# Designing a minibinder against an acyl carrier protein: what the side chains did at each position

The difficulty with this site is that it asks for two kinds of chemistry at once. The target is an acyl carrier protein from Streptomyces, a small helical protein of the type that carries growing acyl chains on a flexible arm attached to a serine. The surface in question has patches of leucine and valine, which favor greasy side chains, threaded through with many aspartates and glutamates, which favor positive charge. A binder has to put each kind of side chain in the right place, and a residue that suits one spot may be wasted a turn away.

Every structure and every binding outcome below was computed by a structure prediction model; nothing here was measured.

Target sequence: MPLTYDTLVSVLAEVTGVDEELITPQTTLLDIEMDSLLLVEFAVVLEERHGVDLADNLDLTQGSTIADLVQALAEQSPNAAAAPSTTAAQ

The starting binder is an 85-residue minibinder with three helices. Helix 1 and the loop after it lie along the target's middle helix and a nearby loop, helix 2 sits by target residues 30 to 33, and helix 3 runs from the target's residues 14 to 21 up to Glu41.

Starting binder sequence: MNNKEKENNKEKLRLYKKIILLFSIFKKNFRIFKGGEPLEALAKKKGVSEERLEKIRKRQAEKKEKLKKKQKKLFEELIELLKKQ

Predicted complex (target, then binder):
């Protein structure tokens, strides 16, 4: 099952407790108060549900946007379905 | 102890070591945030009421507390597994 922006936002909302509608591609991890604790849980959930490994070569900070996160995951995954242009910024 | 149990313990050890590695990587670049200003600023941009913001803050705090307990338990289990080596 391909990992999409919508799936990532759904998992982010589940892990952080921040509603999906508040999360946009321009939202930063700091904006939703993501810390190392929540990010580890996010990584574990992604691996368990979608087989995505967040480990190596991640250069994420609290200033990283959701779009940055999506791009980083697309670069690790051979899944060519990374389509960041499907922005639901309305 | 059978082969299935030994395989389960090896998978647990791999998972625990992975979690510790991820925590080490992310902790360098992520601090534990104690203020609520980022969520408040986001709520203002999106027109979220203070009541809804408070519910989100409470929900997030509960999730963080549960995760702290989970990670403490996982670390203790890792120590126990390493003692059995």
């Amino acid at each position: 099952m391909p990992l999409t922006y919508d799936t990532l936002v759904s998992v982010l909302a589940e892990v952080t407790g921040v509603d999906e509608e508040l999360i946009t591609p321009q939202t930063t991890l700091l904006d939703i108060e993501m810390d190392s604790l929540l990010l580890v849980e996010f990584a574990v959930v992604l691996e368990e549900r979608h087989g995505v490994d967040l480990a190596d070569n991640l250069d994420l900070t609290q200033g990283s946007t959701i779009a940055d996160l999506v791009q980083a995951l697309a670069e690790q995954s051979p899944n060519a379905a990374a389509a960041p242009s499907t922005t639901a910024a309305q | 102890m059978n082969n299935k149990e030994k395989e389960n313990n090896k998978e647990k050890l791999r998972l625990y070591k992975k979690i510790i590695l991820l925590f080490s990587i992310f902790k360098k670049n992520f601090r534990i945030f104690k203020g609520g200003e980022p969520l408040e600023a986001l709520a203002k941009k999106k027109g979220v009421s203070e009541e809804r913001l408070e519910k989100i803050r409470k929900r997030q705090a509960e999730k963080k507390e549960k995760l702290k307990k989970k990670q403490k338990k996982l670390f203790e289990e890792l120590i126990e597994l390493l003692k059995k080596q």

Each round made one or more substitutions in the best design so far and was compared with it.

## Round 1: L22N + F33K

Binder Leu22, on helix 1, made only glancing contact with target Val40, Ala43 and Leu54. Binder Phe33, in the loop after helix 1, packed on target Leu30 and Glu33. Replacing them with asparagine and lysine left predicted binding essentially unchanged, so the starting design was kept. Asn22 now rested on target Asp56, while Lys33 only grazed target Gln62. Lys18 of the binder lost its salt bridge to target Glu47, but Leu15 and Tyr16 picked up new packing. Gains and losses may simply have offset each other.

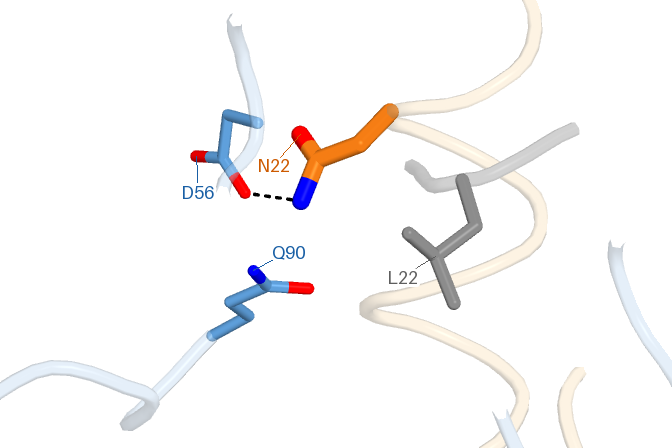
The L22N substitution, with the old side chain in gray, the new one in orange and target residues Asp56 and Gln90 in blue. These views use one predicted model apiece and draw its polar contacts as dashes; a bond that most other predictions lack is treated as absent in the text.

## Round 2: N29Y + F30Y + P38S + R52T

Binder Asn29 hydrogen-bonded through its side chain to the backbone of target Leu60 and packed on Thr61. Its neighbor Phe30 was buried among eight target residues, including Leu29, Met34, Leu39 and Leu60. Pro38, on helix 2, packed on target Leu30, Asp31 and Glu33, and Arg52, on helix 3, formed salt bridges with target Asp19 and Glu21.

The four-way variant was less likely to bind, by the model, and was dropped. The binder shifted on the target. Tyr29 found new partners in target Leu39, Leu58 and Leu60, but Tyr30 kept only a faint touch on Ser36, Ser38 lost Glu33, and Thr52 held nothing steadily. One likely contributor is that threonine has no charge to offer the two acids arginine had paired with, though the round can't separate the four changes.

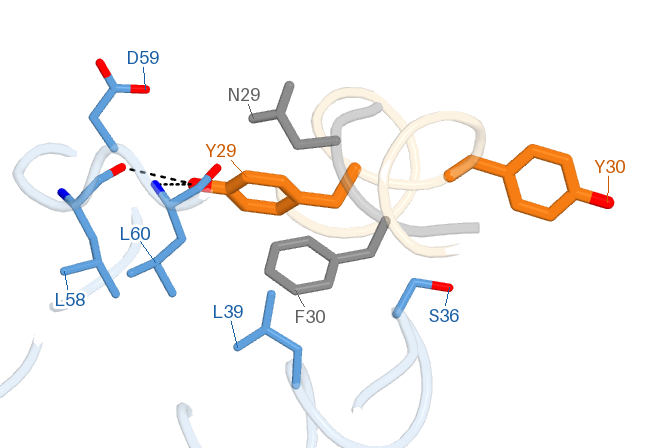
The N29Y and F30Y substitutions, with target residues Ser36, Leu39, Leu58, Asp59 and Leu60.

## Round 3: F33N + G36N + V48L + K70R

Phe33 came up again, still packed on target Leu30 and Glu33. Binder Gly36 lay lightly against the same Glu33, Val48 packed on target Leu22, and Lys70, near the end of helix 3, formed a salt bridge with target Glu41.

Predicted binding was far weaker, and the starting design stayed in place. The model could not settle on a reliable position for this variant, so there are no new contacts to read, and nothing shows which of the four substitutions did the harm.

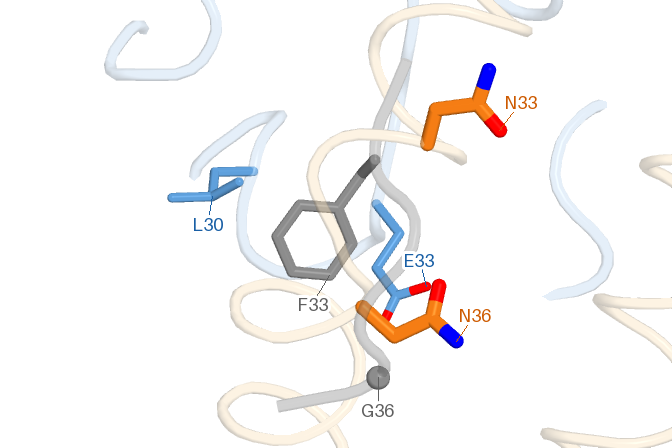
The F33N and G36N substitutions, laid onto the earlier design's pose, with target residues Leu30 and Glu33.

## Round 4: L39M

Binder Leu39, on helix 2, packed on target Glu33 and also hydrogen-bonded to it through its own backbone. With methionine there, the design was level with the best design so far, which was not replaced. Met39 kept both contacts and added packing on target Val18, while small contacts were lost at binder Asn29 and Pro38. Methionine is about as large and greasy as leucine, which probably explains why so little changed.

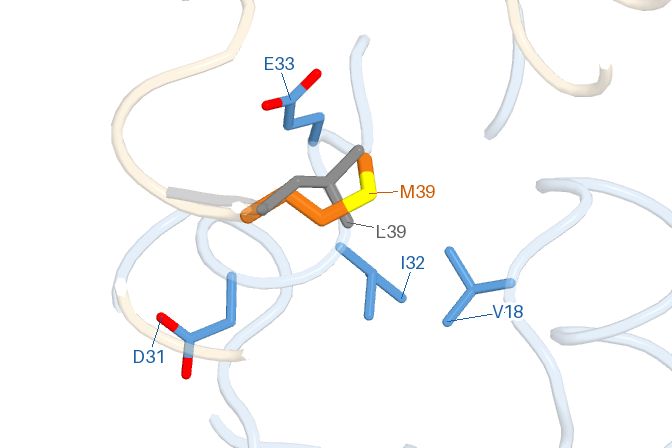
The L39M substitution, with target residues Val18, Asp31, Ile32 and Glu33.

## Round 5: F26Y + F30R + L39A + K70R

Binder Phe26, on helix 1, packed on target Ser36, Leu39 and Val40. Phe30 filled its crowded pocket, Leu39 sat on target Glu33, and Lys70 paired with target Glu41.

This combination was expected to be a much weaker binder, and it was set aside. Once more the model offered no trustworthy placement. Putting a charged arginine where Phe30 had been surrounded largely by greasy residues is a plausible part of the problem, but the other three changes came with it.

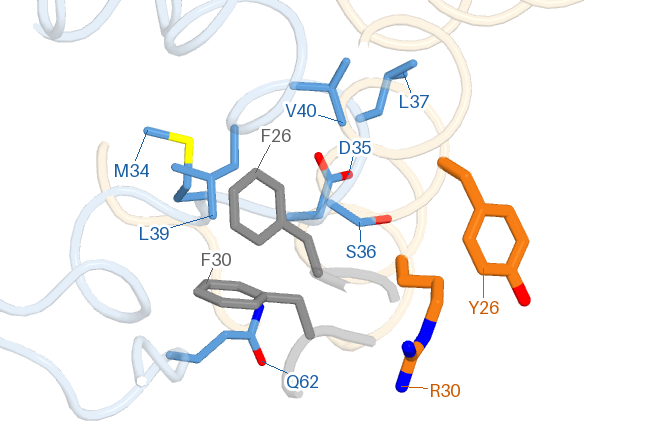
The F26Y and F30R substitutions, laid onto the earlier design's pose, with target residues Met34, Asp35, Ser36, Leu37, Leu39, Val40 and Gln62.

## Round 6: Q71Y

Binder Gln71, at the far end of helix 3, had a single partner, target Leu37. Changed to tyrosine, the design was more likely to bind, by the model, and it became the best design so far. Tyr71 held on to Leu37, added packing on target Val40 and hydrogen-bonded to Glu41. A large aromatic ring with a polar hydroxyl probably suits a spot where greasy residues sit beside an acid. Because this was the only substitution, the gain belongs to it.

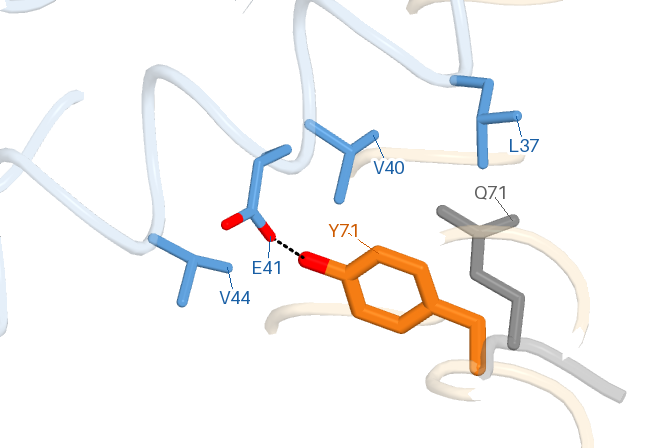
The Q71Y substitution, with target residues Leu37, Val40, Glu41 and Val44.

## Round 7: V48A + R59E + K68P + K70Q

These changes were made on top of Tyr71. Val48 packed on target Leu22 and Lys68 on target Leu37, while Lys70 paired with Glu41. Arg59, on helix 3, had a salt bridge with target Asp19 and a side-chain hydrogen bond to the backbone of Gly17.

The result was inferior by the score, and by a wide margin, so the Tyr71 design was retained. No dependable pose came out. Glutamate at 59 would set a negative charge near target Asp19, which likely hurt, but proline within a helix is also a risk, and the round doesn't tell them apart.

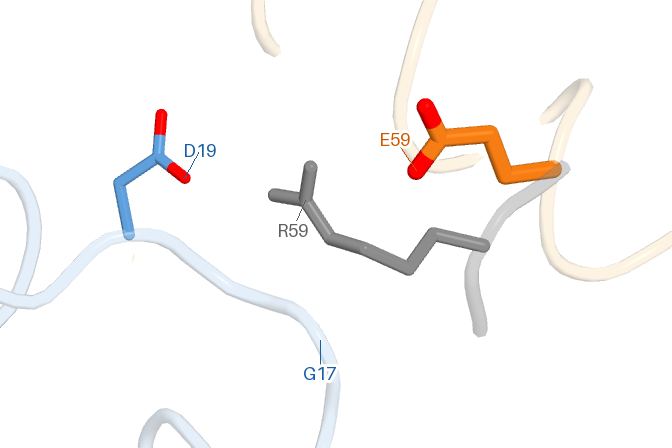
The R59E substitution, laid onto the earlier design's pose, with target residues Gly17 and Asp19.

## Round 8: F26Q + K64F

Phe26 still packed on target Ser36, Leu39 and Val40. Binder Lys64, on helix 3, formed a salt bridge with target Asp35 and lay along Leu37 and Leu38. The pair of substitutions swapped grease for polarity at one position and charge for grease at the other.

Predicted binding dropped sharply, and neither change was kept. The model gave no reliable pose. Phenylalanine cannot replace lysine's charge beside Asp35, and glutamine is a poorer match for leucine and valine; either could be responsible.

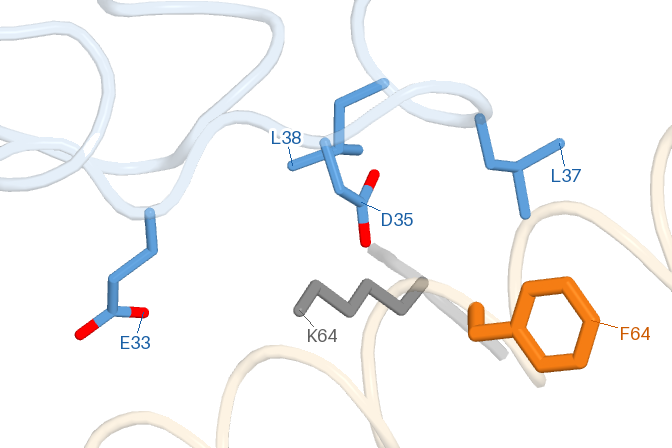
The K64F substitution, with target residues Glu33, Asp35, Leu37 and Leu38.

## Round 9: I25F

Binder Ile25, on helix 1, only brushed target Leu58. Phenylalanine made no real difference to predicted binding, and isoleucine stayed. Phe25 did pack on target Asp56, Asn57 and Leu58, so the contacts alone don't explain why the extra reach brought no benefit.

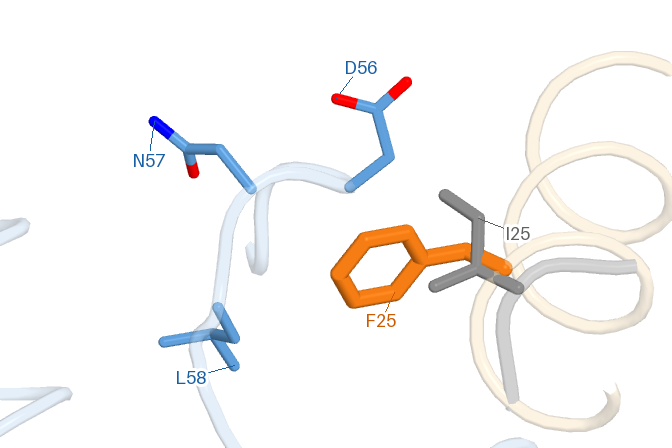
The I25F substitution, with target residues Asp56, Asn57 and Leu58.

## Round 10: I25K + P38Y

The same Ile25 was changed again, this time together with Pro38, which packed on target Leu30, Asp31 and Glu33. The double variant was superior by the score and became the best design so far, with both substitutions carried forward.

The side chain of Lys25 hydrogen-bonded to the backbone of target Asp56 and Leu58 and packed on Asp56. Tyr38 kept all three of proline's partners, and its backbone gained a hydrogen bond to Glu33. A positive lysine beside an aspartate is a reasonable part of the explanation, but how much each change contributed is unknown.

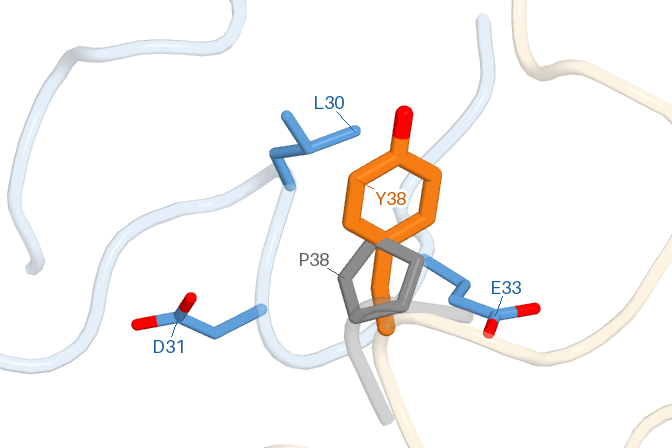
The P38Y substitution, with target residues Leu30, Asp31 and Glu33.

## Round 11: R31P + K45R + K46H + K64R

Binder Arg31, in the loop, hydrogen-bonded through its backbone to target Gln62. On helix 2, Lys45 had no steady partner and Lys46 packed on target Leu22. Lys64 held target Asp35 and packed on Leu37 and Leu38.

Predicted binding was stronger, and all four substitutions were carried forward. Pro31 gave up the hydrogen bond and merely skimmed Asp35 and Gln62. Arg45 formed a salt bridge with target Asp31, His46 stayed on Leu22, and Arg64 kept all its contacts while adding a side-chain hydrogen bond to the backbone of Glu33. The new charge pairing at 45 probably helped, though the four were never tested apart.

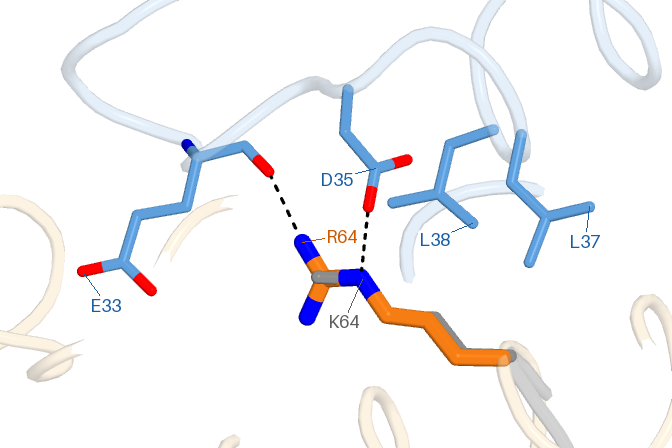
The K64R substitution, with target residues Glu33, Asp35, Leu37 and Leu38.

## Round 12: I19Q + Q60H

Binder Ile19, on helix 1, packed on target Val44. Gln60, on helix 3, used its side chain to hydrogen-bond to the backbone of target Thr16 and Ile32, and it packed on Leu38. The variant was expected to be a weaker binder, and both residues were left as they had been.

Gln19 still touched Val44, perhaps less favorably, being polar against a greasy residue. His60 kept Thr16 but exchanged Ile32 and Leu38 for Glu33, and neighboring Arg64 lost its own hydrogen bond to the Glu33 backbone.

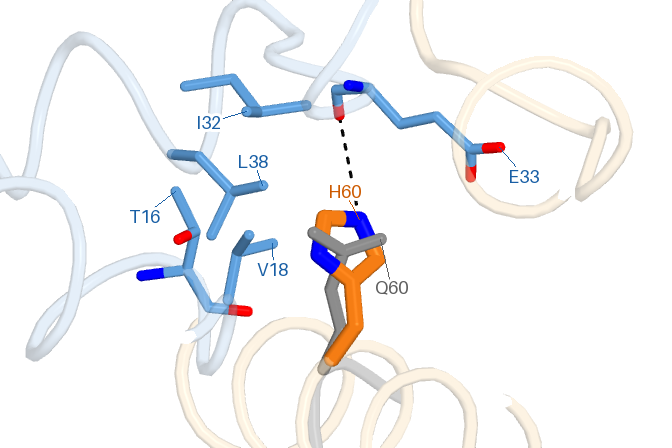
The Q60H substitution, with target residues Thr16, Val18, Ile32, Glu33 and Leu38.

## Round 13: L42K

Binder Leu42, on helix 2, packed on target Leu22 and Asp31. With lysine instead, the design was less likely to bind, by the model, and leucine was kept. Lys42 actually made more contacts, adding packing and a hydrogen bond with target Thr27. The likely cost was placing a charge where a greasy side chain had rested on Leu22.

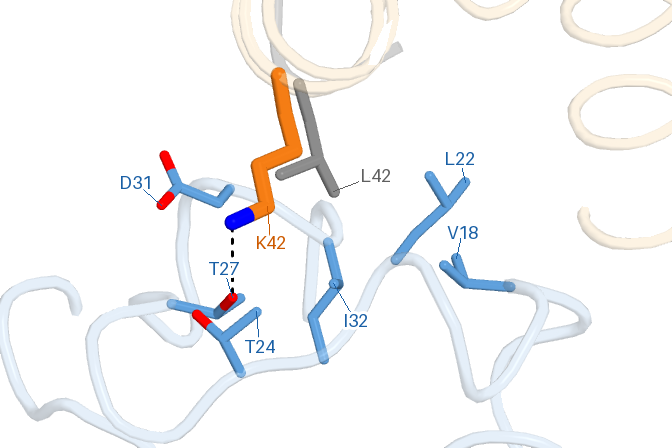
The L42K substitution, with target residues Val18, Leu22, Thr24, Thr27, Asp31 and Ile32.

## Round 14: K18L + K27D + E37D + R59Q

Binder Lys18, on helix 1, formed salt bridges with target Glu47 and Asp53. Lys27 and Glu37 had only slight contact, with target Ser36 and Glu33 respectively. Arg59 held target Asp19 and Gly17.

Predicted binding was weaker, and none of the four was adopted. Leu18 barely met Glu47, and Gln59 kept the Gly17 hydrogen bond but not the salt bridge. Asp27 gained a hydrogen bond to Ser36, and Asp37 changed little. Losing positive charge opposite acids is the probable reason, with the blame shared out unknowably.

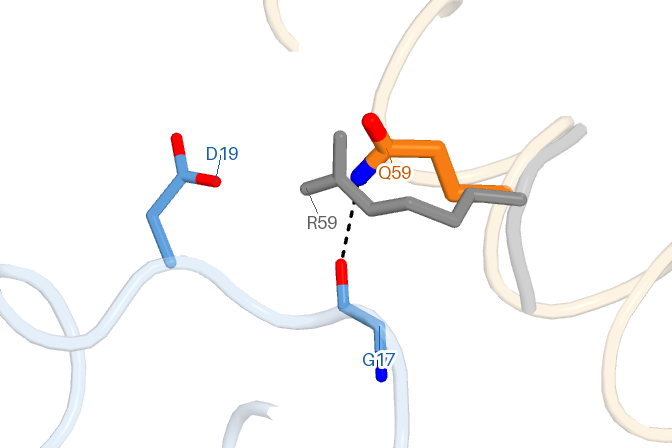
The R59Q substitution, with target residues Gly17 and Asp19.

## Round 15: K63Q

Binder Lys63, on helix 3, hydrogen-bonded through its side chain to the backbone of target Glu14 and packed on Gly17. Glutamine performed about equally in the prediction, so lysine remained. Gln63 made the same kinds of contact one residue along, at target Val15, which may be why the swap was neutral.

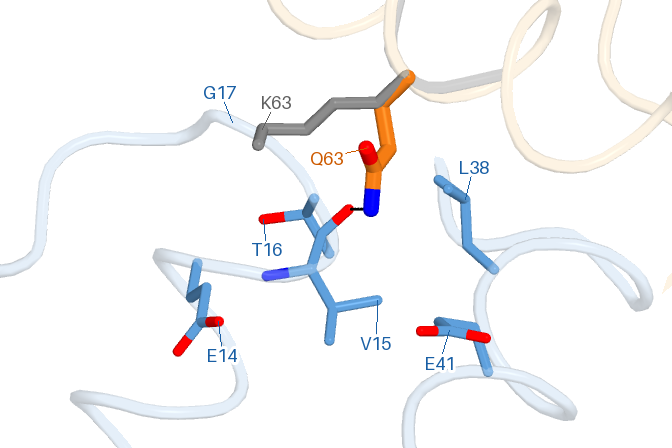
The K63Q substitution, with target residues Glu14, Val15, Thr16, Gly17, Leu38 and Glu41.

## Round 16: P31A + K70R

Pro31 had only faint contact with target Asp35 and Gln62, and Lys70 had its salt bridge with Glu41. The variant was inferior by the score and was not taken up. Locally that is surprising: Ala31 recovered a backbone hydrogen bond to Gln62, and Arg70 kept the salt bridge. Packing by binder Phe30, Leu42 and Leu67 thinned out, but the contacts don't show why.

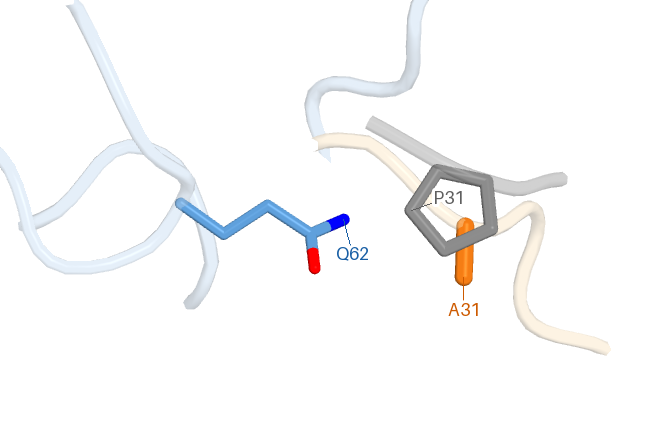
The P31A substitution, with target residue Gln62.

## Round 17: K18I + Q60L + R64Y + K70Y

Lys18 paired with target Glu47 and Asp53, Arg64 with Asp35, and Lys70 with Glu41, while Gln60 hydrogen-bonded to the backbone of Thr16 and Ile32. All four became greasy or aromatic.

The model expected a far weaker binder, and the best design so far was unchanged. Ile18 and Leu60 kept some packing, Tyr64 kept a hydrogen bond to Asp35, and Tyr70 had no lasting partner. Three positive charges facing acids had gone, which is the likeliest reason for the large drop.

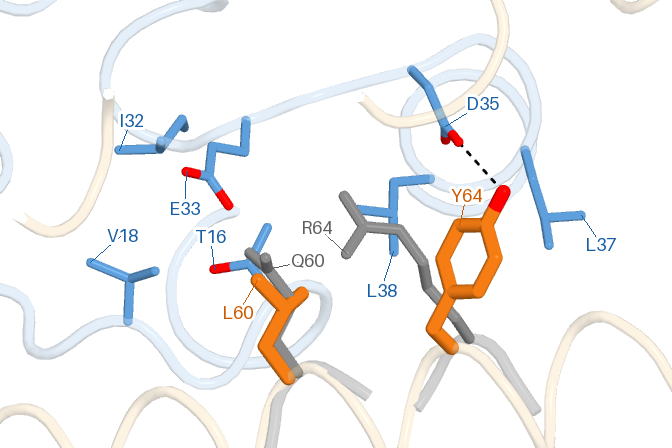
The Q60L and R64Y substitutions, with target residues Thr16, Val18, Ile32, Glu33, Asp35, Leu37 and Leu38.

## Round 18: F33P

Phe33 was tested alone this time, packed as before on target Leu30 and Glu33. Proline was a match for it in predicted binding, and phenylalanine stayed. Pro33 rested on the same two residues, so the full aromatic ring is probably not essential here.

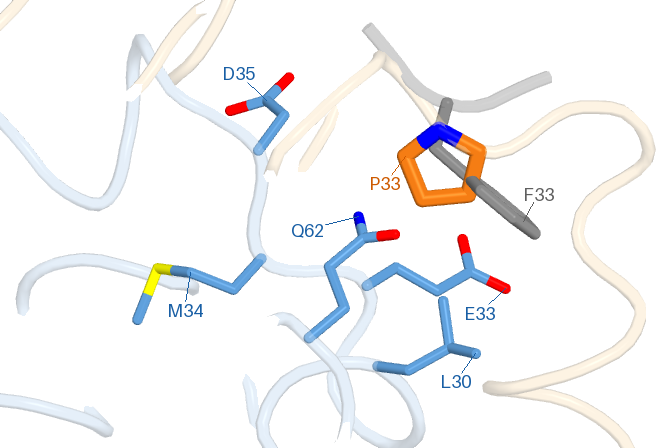
The F33P substitution, with target residues Leu30, Glu33, Met34, Asp35 and Gln62.

## Round 19: F23Y

Binder Phe23, on helix 1, packed on target Leu37 and Val40. The tyrosine version was expected to be a weaker binder and was rejected. Tyr23 kept Val40 but moved from Leu37 to Ser36. The added hydroxyl is probably a poor fit for such a greasy spot.

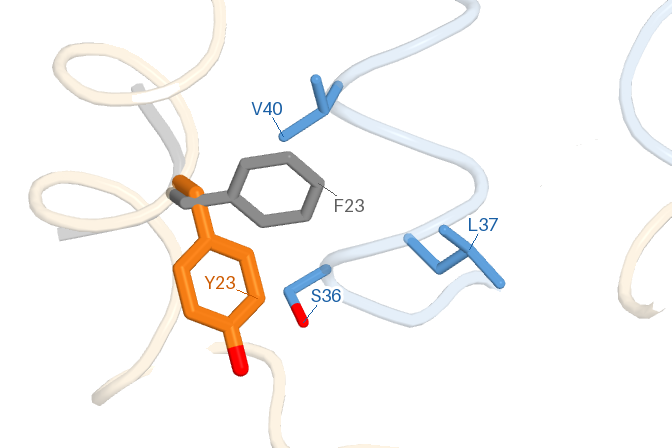
The F23Y substitution, with target residues Ser36, Leu37 and Val40.

## The design that came out on top

The best design overall was the one from round 11, carrying Q71Y, I25K, P38Y, R31P, K45R, K46H and K64R. Its predicted binding was far stronger than that of the starting design.

Final binder sequence: MNNKEKENNKEKLRLYKKIILLFSKFKKNFPIFKGGEYLEALAKRHGVSEERLEKIRKRQAEKREKLKKKYKKLFEELIELLKKQ

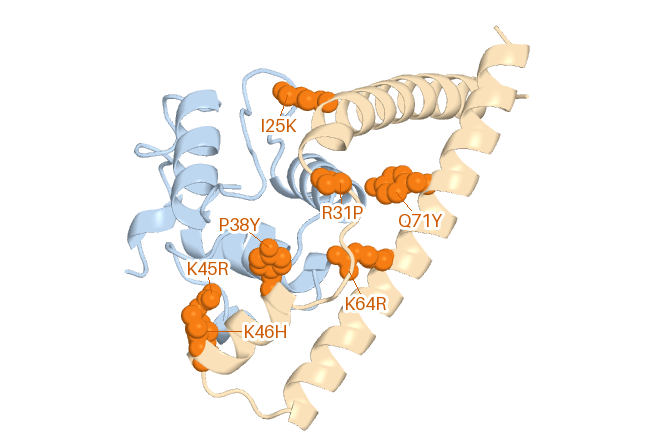
The whole final complex, with the target in pale blue, the binder in pale orange and the side chains that differ from the start as orange spheres.

## What this target wants from a binder

The predictions favor greasy side chains along the face that meets the target's leucines and valines. Binder position 23 should stay phenylalanine, since tyrosine alone weakened the prediction, and position 42 should stay leucine, since lysine alone did the same. Phenylalanine also looks right at 26 and 30, where every replacement tried came in a losing set, though never by itself.

Around that face, they favor positive charge opposite the acids: lysine at 18 for target Glu47 and Asp53, arginine at 59 for Asp19, lysine or arginine at 64 for Asp35, and arginine at 45 for Asp31. Variants that removed charge at 18, 59 or 64 all did worse, but always with other changes present. Lysine at 70, facing Glu41, is the safe choice; even arginine appeared only in losing sets, for reasons that remain unclear.

Tyrosine at 71 has the cleanest support, as a lone change that improved the prediction beside Leu37 and Glu41. Tyrosine at 38 and lysine at 25 look promising as a pair. Glutamine at 60 is best left alone on present evidence. Positions 33, 39 and 63 are more forgiving, accepting proline, methionine and glutamine respectively without a clear change.

What to avoid is grease or negative charge where the binder faces an acid, and polar or charged groups where it lies on leucine and valine. Counting contacts is not enough either: phenylalanine at 25 and lysine at 42 both gained some, and neither improved the prediction.